Interviewer: A proline on a target loop is hemmed in by aromatic and aliphatic side chains from the starting binder. The target is a cupin type-2 domain-containing protein from Nostocales.

Its sequence is: MSKGLVISSNKGRRYEYAPNEQITFMLSGADTFGQLDLAENEFGYLGGLPIHIHLQQDEIHYILKGQLRYQIGEETFETKSGDCVYIPKGTPHAWINLQQETARIIAILTPGGSEGFFQTMSSLPAEKTDSQSLAKLAEDYGTEIVGPPLAVSLGLLENNLH

The starting binder is: MKKEELKELLKNGKIVARYGDFYLYEDKDGNIYVYYAEAGLLMNDNDDLEYSLDDDDIDDDDYERVKRYFRILLAWYLMFRDK

The two are predicted to dock like this:
């Protein structure tokens, strides 16, 4: 029987995978017999992944700090600290931080297996960092990218805000 | 790139995406640049450093991080630009 474990707050595996975004895996599939990933995820101003679908995983966010806007399917939700977000597999989703304060969440994906995506994203060489390569990387992790980040799709570009 | 040319790009260029202090600019000729305002770094789409306010303080790891981030932002933008 495997033993339980404690992961100290400074011992998680941290990946700075995109501008203004970082994730720290406290538990991954390797730790949990494939059952889940659990990570702390931070989003700076206008941070948020492109609109995407997990083909095999449900995703849960618990908002620890700040505010995030979510698009889940066709609906938009405003969230704040203490809120819980459930995203079933097969559902297009994205989120964005519209505040200057960094937002922080707990992200859970079940089943586990997403750590490798972020590890690879955080270390891609420039010649492997293009639209086709990123789409292929996502596909290798059961993820389909289906729309741009909400910062682009919502018209939050600087010249549209003035 | 000279400082005057940077000022012209920042003043008259079209912002096509923004992520915090990272800005993607398109100039009048359609060239794409990333500007990291916190460090005063501007790079073109060939990963060439065009301008730096703090060139004596640029760490190699920071430079490579900015290049990766530029490529990520550019990839997200181009994937859906005309769709």
């Amino acid at each position: 029987m495997s033993k339980g474990l404690v992961i100290s707050s400074n011992k998680g595996r941290r990946y700075e995978y995109a501008p203004n975004e970082q994730i720290t895996f406290m538990l991954s599939g390797a730790d949990t017999f494939g059952q889940l990933d659990l990570a702390e995820n931070e989003f700076g101003y206008l941070g948020g992944l492109p609109i995407h679908i997990h083909l095999q995983q449900d995703e849960i966010h618990y908002i620890l700090k700040g505010q995030l806007r979510y698009q889940i399917g066709e609906e938009t939700f405003e969230t704040k600290s203490g809120d819980c977000v459930y995203i079933p597999k097969g559902t297009p989703h994205a989120w964005i931080n519209l505040q200057q304060e960094t937002a922080r969440i707990i992200a859970i994906l079940t089943p586990g297996g997403s750590e490798g995506f972020f590890q690879t994203m955080s270390s891609l060489p420039a010649e492997k960092t293009d639209s086709q390569s990123l789409a292929k990387l996502a596909e290798d992790y059961g993820t389909e990218i289906v729309g741009p980040p909400l910062a682009v799709s919502l018209g939050l570009l600087e010249n549209n805000l003035h | 790139m000279k400082k005057e040319e940077l000022k012209e790009l920042l003043k008259n260029g079209k912002i096509v995406a923004r992520y915090g202090d990272f800005y993607l600019y398109e100039d009048k000729d359609g060239n794409i640049y990333v500007y990291y305002a916190e460090a005063g770094l501007l790079m073109n789409d060939n990963d060439d450093l065009e301008y730096s306010l703090d060139d004596d303080d640029i760490d190699d790891d920071d430079y490579e991080r900015v290049k990766r981030y530029f490529r990520i932002l550019l990839a997200w933008y181009l994937m859906f630009r005309d769709k």

What surrounds that proline, Pro19?

Designer: The binder's Phe22, Tyr69 and Leu73. The binder's second helix also runs along the target's Met121 to Leu134 stretch and reaches Ile145 to Pro149. All structures and binding effects here are computed estimates that only experiments could confirm.

Interviewer: Taking the best design so far as the parent, does R71H with A75Y help or hurt?

Designer: It hurts badly in the prediction, leaving no reliable binding pose. On the parent's second helix, Arg71 rests against the target's Ala126 and Thr129, while Ala75 sits close to Asp130 and Ser131. Tyrosine may be too bulky there, though the histidine could also be responsible.

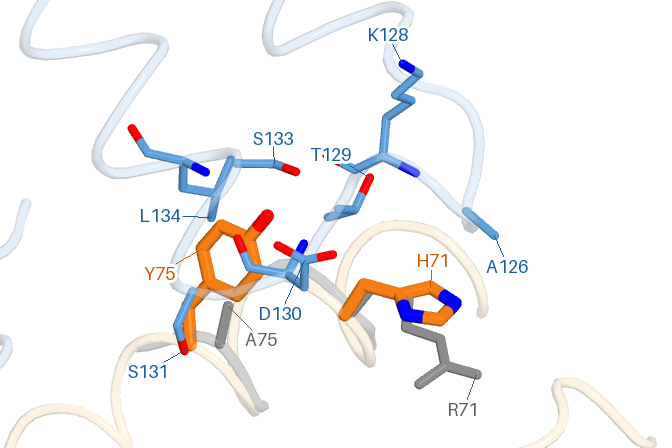
A75Y and R71H on the parent's pose near the target's Ala126, Thr129 and Asp130, with old side chains gray, new ones orange and target residues blue. Each close-up shows one of several predicted models, with close polar atoms joined by dashes; the text counts only contacts that most of the models share.

Interviewer: True or false: Y19H with I72S would cost the binder some binding.

Designer: True, much predicted binding is lost, and no dependable pose emerges. Tyr19, on the binder's first strand, lies against the target's Pro149, and helical Ile72 meets Met121 and Thr129. Smaller, more polar replacements plausibly weaken both patches.

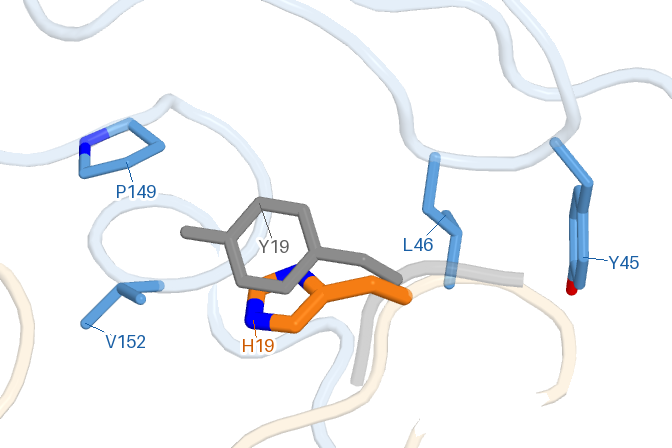
Y19H on the parent's pose beside the target's Tyr45, Leu46 and Pro149.

Interviewer: Would R68Y with L78F help or hurt the interaction?

Designer: Hurt, severely, with no convincing complex predicted. The parent's Arg68, in the second helix, hydrogen-bonds to the backbone of the target's Ser122, which a rigid tyrosine may be unable to copy. Leu78 only grazes Ser131, but its mutation may contribute too.

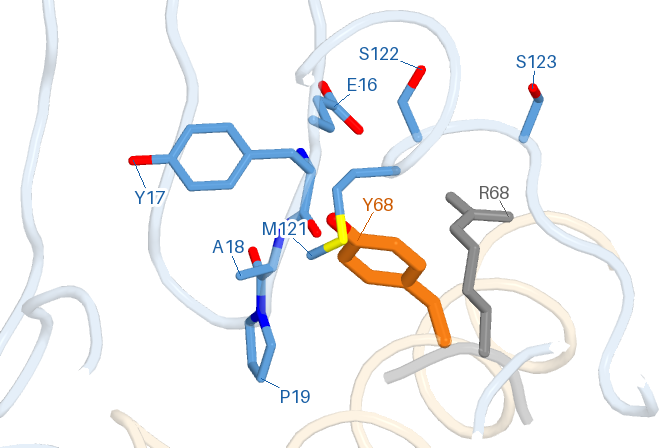
R68Y on the parent's pose near the target's Met121, Ser122 and Ser123.

Interviewer: Does Y69I with A75L help or hurt?

Designer: It hurts greatly; the predicted placement becomes uncertain. The mutant removes the helical ring that covers the target's Ala18 and Pro19, and again enlarges the binder's Ala75. I suspect that position has little room, but neither substitution there appears alone.

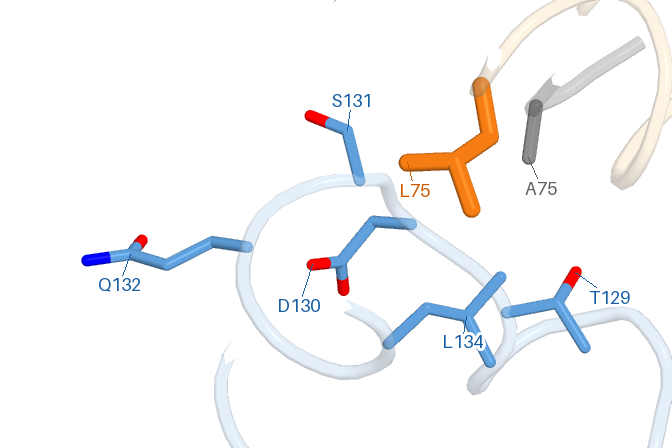
A75L beside the target's Thr129, Asp130 and Ser131.

Interviewer: True or false: Y69H, R71A and W76L together would cost binding.

Designer: False; predicted binding is about the same, and the parent stays. All three helix positions keep their target partners. His69 covers Ala18 and Pro19 and adds a hydrogen bond to the Glu16 backbone. Ala71 still touches Ala126 and Thr129. Leu76 meets Pro50, Leu134 and Pro149 as tryptophan does, plus Ile145, so that hydrophobic patch apparently needs no large ring. Elsewhere, the binder's Gly20 loses its backbone bond to the target's Tyr45.

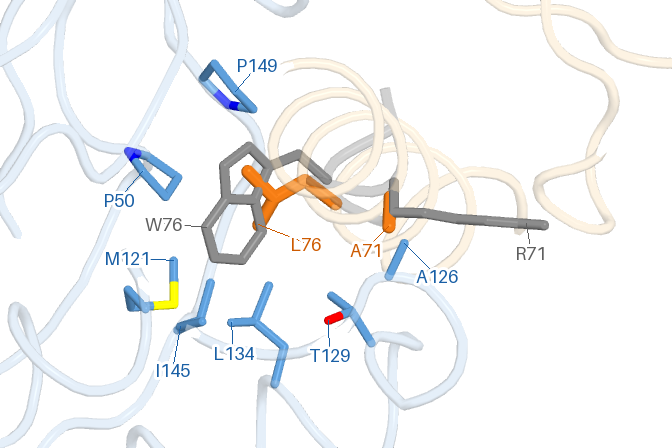
W76L and R71A among the target's Pro50, Ala126, Thr129, Leu134 and Pro149.

Interviewer: Would K3Y, Y19K and W76I help or hurt?

Designer: Help, by a large predicted margin, making this the new parent. Where Tyr19 leans on the target's Pro149, Lys19 lies along Pro19, forms a salt bridge with Glu21 and hydrogen-bonds to the Gly48 backbone. Its long stem and charged tip seem suited to that mixed surface. Ile76 keeps tryptophan's partners, and position 3, in the first helix, makes no lasting contact either way. The binder's Leu10, Lys11 and Gly13 also gain backbone hydrogen bonds with the target's Asn159. The credit belongs to the set.

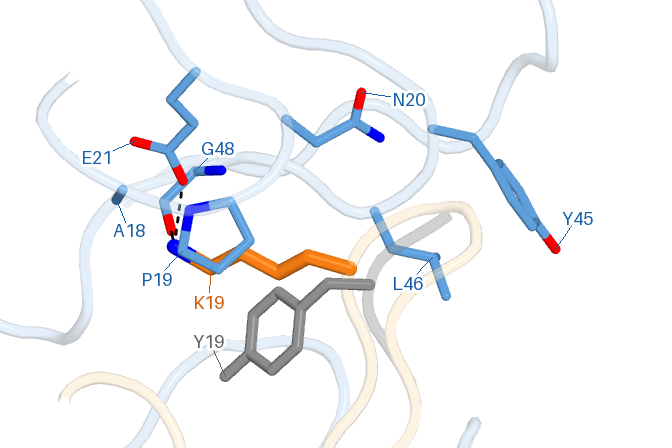
Y19K beside the target's Pro19, Glu21 and Gly48.

Interviewer: Does the combination R18M, K67E and Y69H help or hurt?

Designer: It hurts heavily, with no trustworthy pose predicted. The parent's Arg18, on the first strand, lies against the target's Tyr45 and Leu46, and helical Lys67 just brushes Ala126. His69 is tolerated in the earlier mutant, so suspicion leans toward the other two mutations, which both remove positive charge.

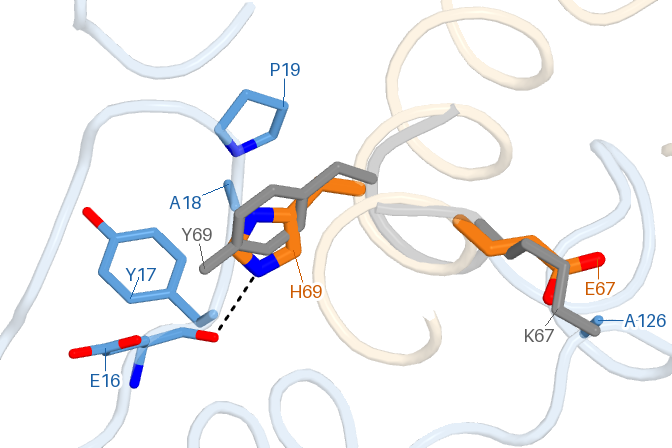
Y69H and K67E near the target's Ala18, Pro19 and Ala126.

Interviewer: True or false: L9M, G13A and I76S would cost binding.

Designer: True, predicted binding drops. Ser76 loses the target's Pro50, Leu134 and Pro149, probably being too short and polar for that patch. Met9 in the first helix and Ala13 in the following loop both lose touch with the target's Asn159, and the backbone bonds from the binder's Leu10 and Lys11 go too. New hydrogen bonds from its Arg18 and Tyr25 do not appear to compensate.

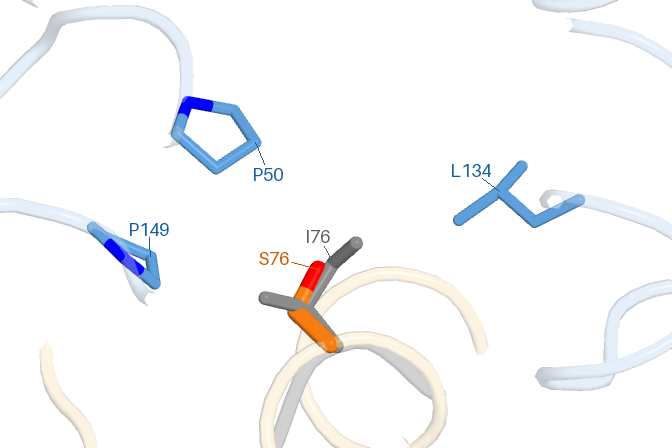
I76S facing the target's Pro50, Leu134 and Pro149.

Interviewer: Would R18L with Y25F help or hurt?

Designer: Hurt, according to the prediction. Leu18 keeps the target's Leu46 but gives up Tyr45. Phe25, on the second strand, rests on the target's Leu161 just as tyrosine does. Farther away, the binder's Leu10 loses its bond with Asn159, and Ile76 slips off Leu134.

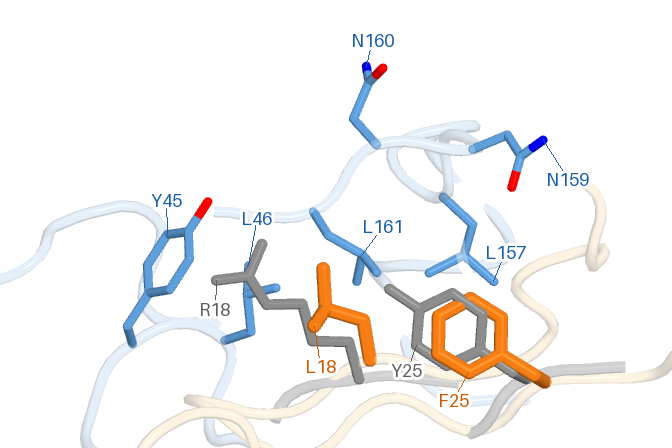
R18L and Y25F near the target's Tyr45, Leu46 and Leu161.

Interviewer: Does R18Q with Y25F help or hurt?

Designer: It helps in the prediction and becomes the parent, although the binder's Lys11 loses its bond with Asn159. This mutant differs from the previous one only at position 18, so glutamine is favored over leucine. Both touch the target's Leu46 and lose Tyr45, so those contacts don't explain the difference. Perhaps a partly exposed site prefers a polar tip.

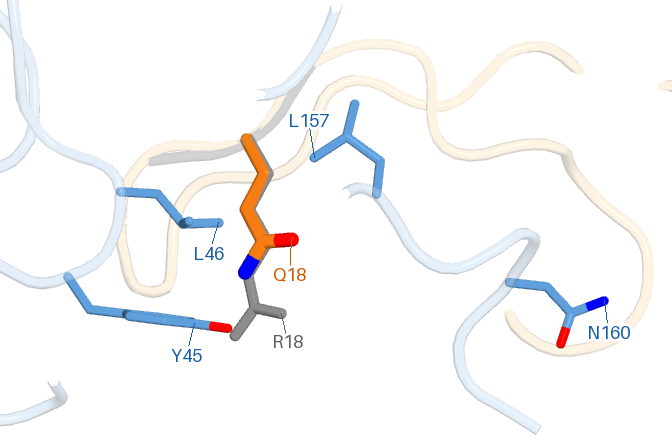
R18Q beside the target's Tyr45 and Leu46.

Interviewer: True or false: K14R, K19Y and I76W would cost binding.

Designer: True, and the predicted loss is large. Tyr19 still touches the target's Pro19 but cannot make the Glu21 salt bridge, and the Gly48 hydrogen bond disappears. Trp76 keeps isoleucine's partners and adds Ile145, while Arg14, on the first strand, loses a faint contact with Asn159. Losing the lysine at 19 seems the likeliest cause, though it is not isolated.

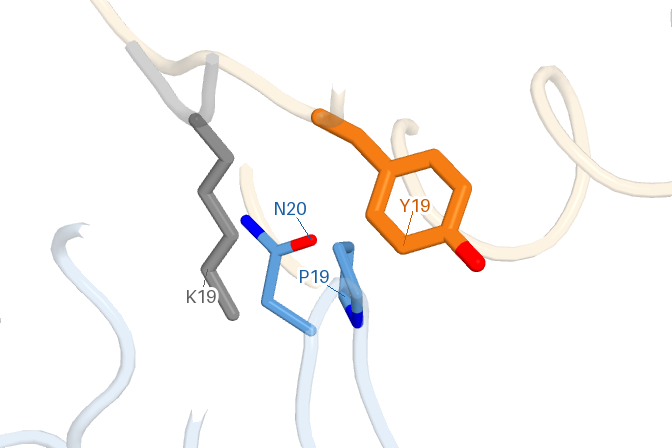
K19Y near the target's Pro19 and Asn20, with the parent laid onto the new pose.

Interviewer: Would F25Q, Y35F and I76L help or hurt?

Designer: Hurt, greatly; no firm pose is predicted. The parent's Phe25 and Tyr35, on neighboring strands, both meet the target's Leu161. Since Leu76 is tolerated earlier, I suspect these strand mutations, especially replacing a hydrophobic ring with glutamine.

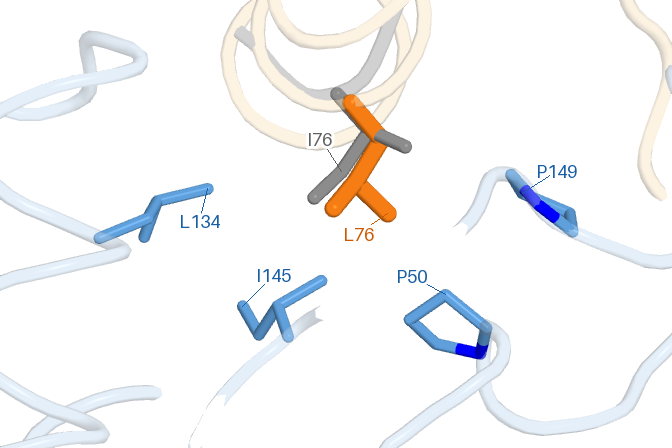
I76L among the target's Pro50, Leu134, Ile145 and Pro149.

Interviewer: Does the set Y69I, I72M and I76V help or hurt?

Designer: It hurts badly, and the predicted docking is unreliable. Successive turns of the second helix change together: Tyr69 over the target's Ala18 and Pro19, Ile72 against Met121, and Ile76 at the Pro50 patch. All remain hydrophobic, which suggests that shape matters as well.

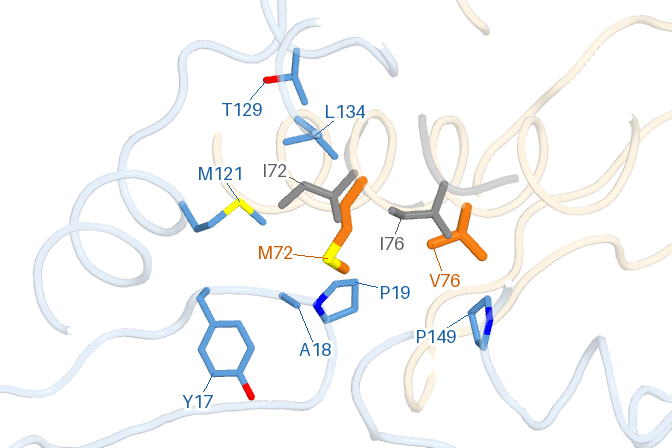
I76V and I72M on the parent's pose near the target's Pro50, Met121, Leu134 and Pro149.

Interviewer: True or false: F25K, L73E and F80Y would cost binding.

Designer: True, predicted binding falls steeply, without a credible pose. Charges replace the binder's hydrophobic contacts with the target's Leu161 and Pro19, and burying a charge is usually costly. Phe80, late in the second helix, lies along the target's Ile145 to Pro148; the effect of adding a hydroxyl cannot be separated out.

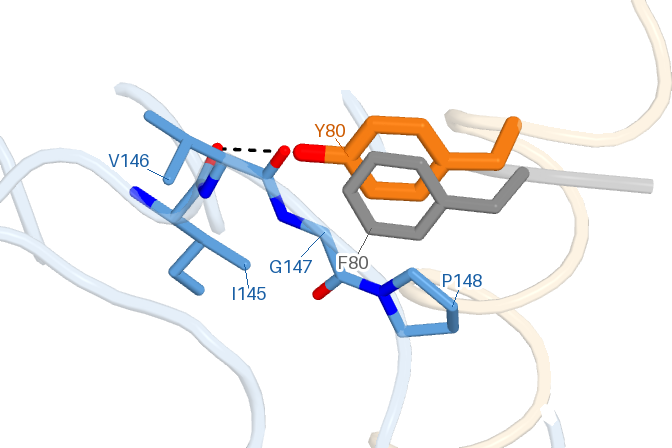
F80Y on the binder, alongside the target's Ile145, Val146, Gly147 and Pro148.

Interviewer: Would L10F, Q18F and Y23Q help or hurt?

Designer: Hurt, by a wide margin, with no settled pose predicted. The parent's Leu10, in the first helix, and Tyr23, on the second strand, both touch the target's Leu161, so enlarging one and making the other more polar may spoil that fit. Phe18 also puts a hydrophobic group beside Leu46, where leucine fares worse than glutamine.

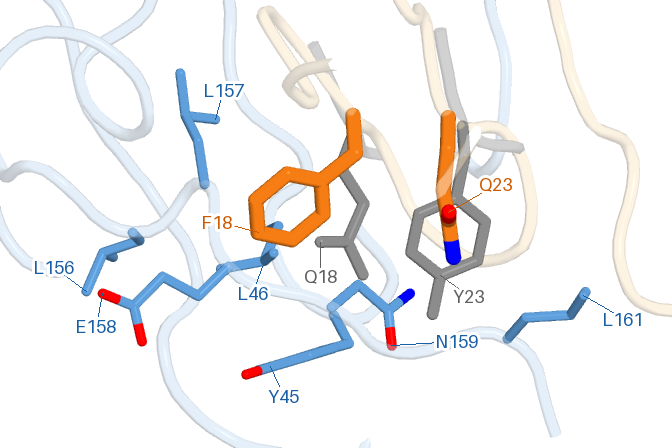
Q18F and Y23Q near the target's Tyr45, Leu46 and Leu161.

Interviewer: Does the trio I15L, V34A and L74K help or hurt?

Designer: It helps, as modelled, and is carried forward. On the first strand, Ile15 touches the target's Leu157, Asn159, Asn160 and Leu161, with a backbone bond to Asn159. Leu15 loses that bond and lies along Leu157, Glu158 and Asn159, while the binder's Phe25 gains Asn159. Positions 34, on the third strand, and 74, on the second helix, make no lasting target contact before or after. The contacts leave the gain unexplained.

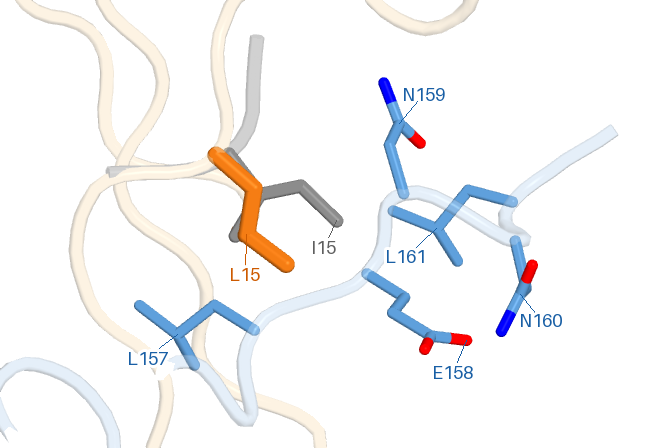
I15L beside the target's Leu157 to Leu161 stretch.

Interviewer: True or false: K19Y, F25S and Y35I would cost binding.

Designer: True, much of the predicted binding goes. Tyr19 touches the target's Pro19, Glu21, Gly47 and Pro149, yet lacks lysine's salt bridge and hydrogen bond. Ser25 and Ile35 both lose the target's Leu161, presumably for lack of reach, and the binder's Leu10 loses its bond with Asn159.

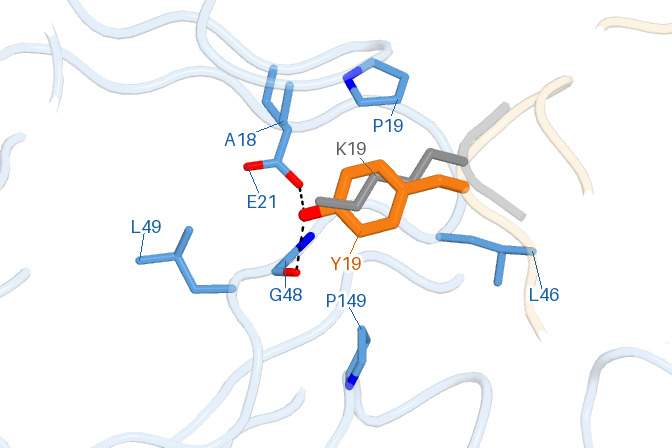
K19Y among the target's Pro19, Glu21, Gly48 and Pro149.

Interviewer: Which design comes out best?

Designer: The one carrying K3Y, I15L, R18Q, Y19K, Y25F, V34A, L74K and W76I. It is predicted to bind far better than the start, with a confidently modelled interface.

Its sequence is: MKYEELKELLKNGKLVAQKGDFYLFEDKDGNIYAYYAEAGLLMNDNDDLEYSLDDDDIDDDDYERVKRYFRILKAIYLMFRDK

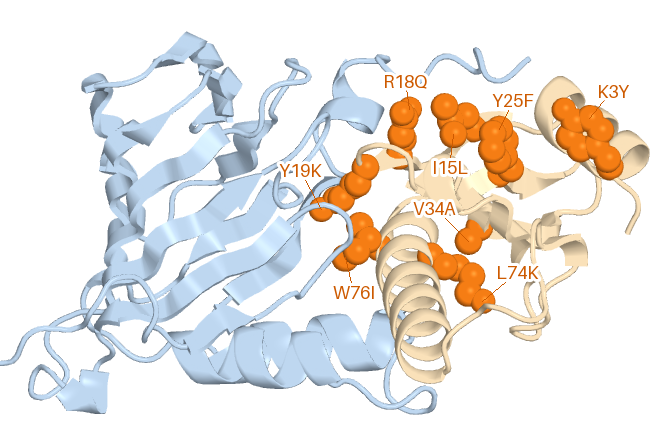
The whole final complex, with the target pale blue, the binder pale orange and side chains that differ from the start as orange spheres.

Interviewer: What does this target want from a binder?

Designer: On the binder's strands, the predictions favor Lys19 reaching the target's Glu21 and Gly48, glutamine at 18 beside Leu46, and aromatic rings at 23, 25 and 35 around Leu161. Leu15 and the backbone near Leu10 and Gly13 hold the target's loop at Asn159.

Along the second helix, they favor Arg68 at the target's Ser122, a ring at 69 and Leu73 against Pro19, Ile72 against Met121, and a small residue at 75. Position 76 suits a hydrophobic side chain such as isoleucine, facing Pro50, Leu134 and Pro149, with Met79 and Phe80 continuing the packing around Ile145.

They disfavor bulk at 75, tyrosine in place of Lys19, hydrophobic replacements at 18, and polar or charged residues at 25, 72, 73 and 76. Most of these preferences are inferred from mutations made together, so each is a lead to test on its own.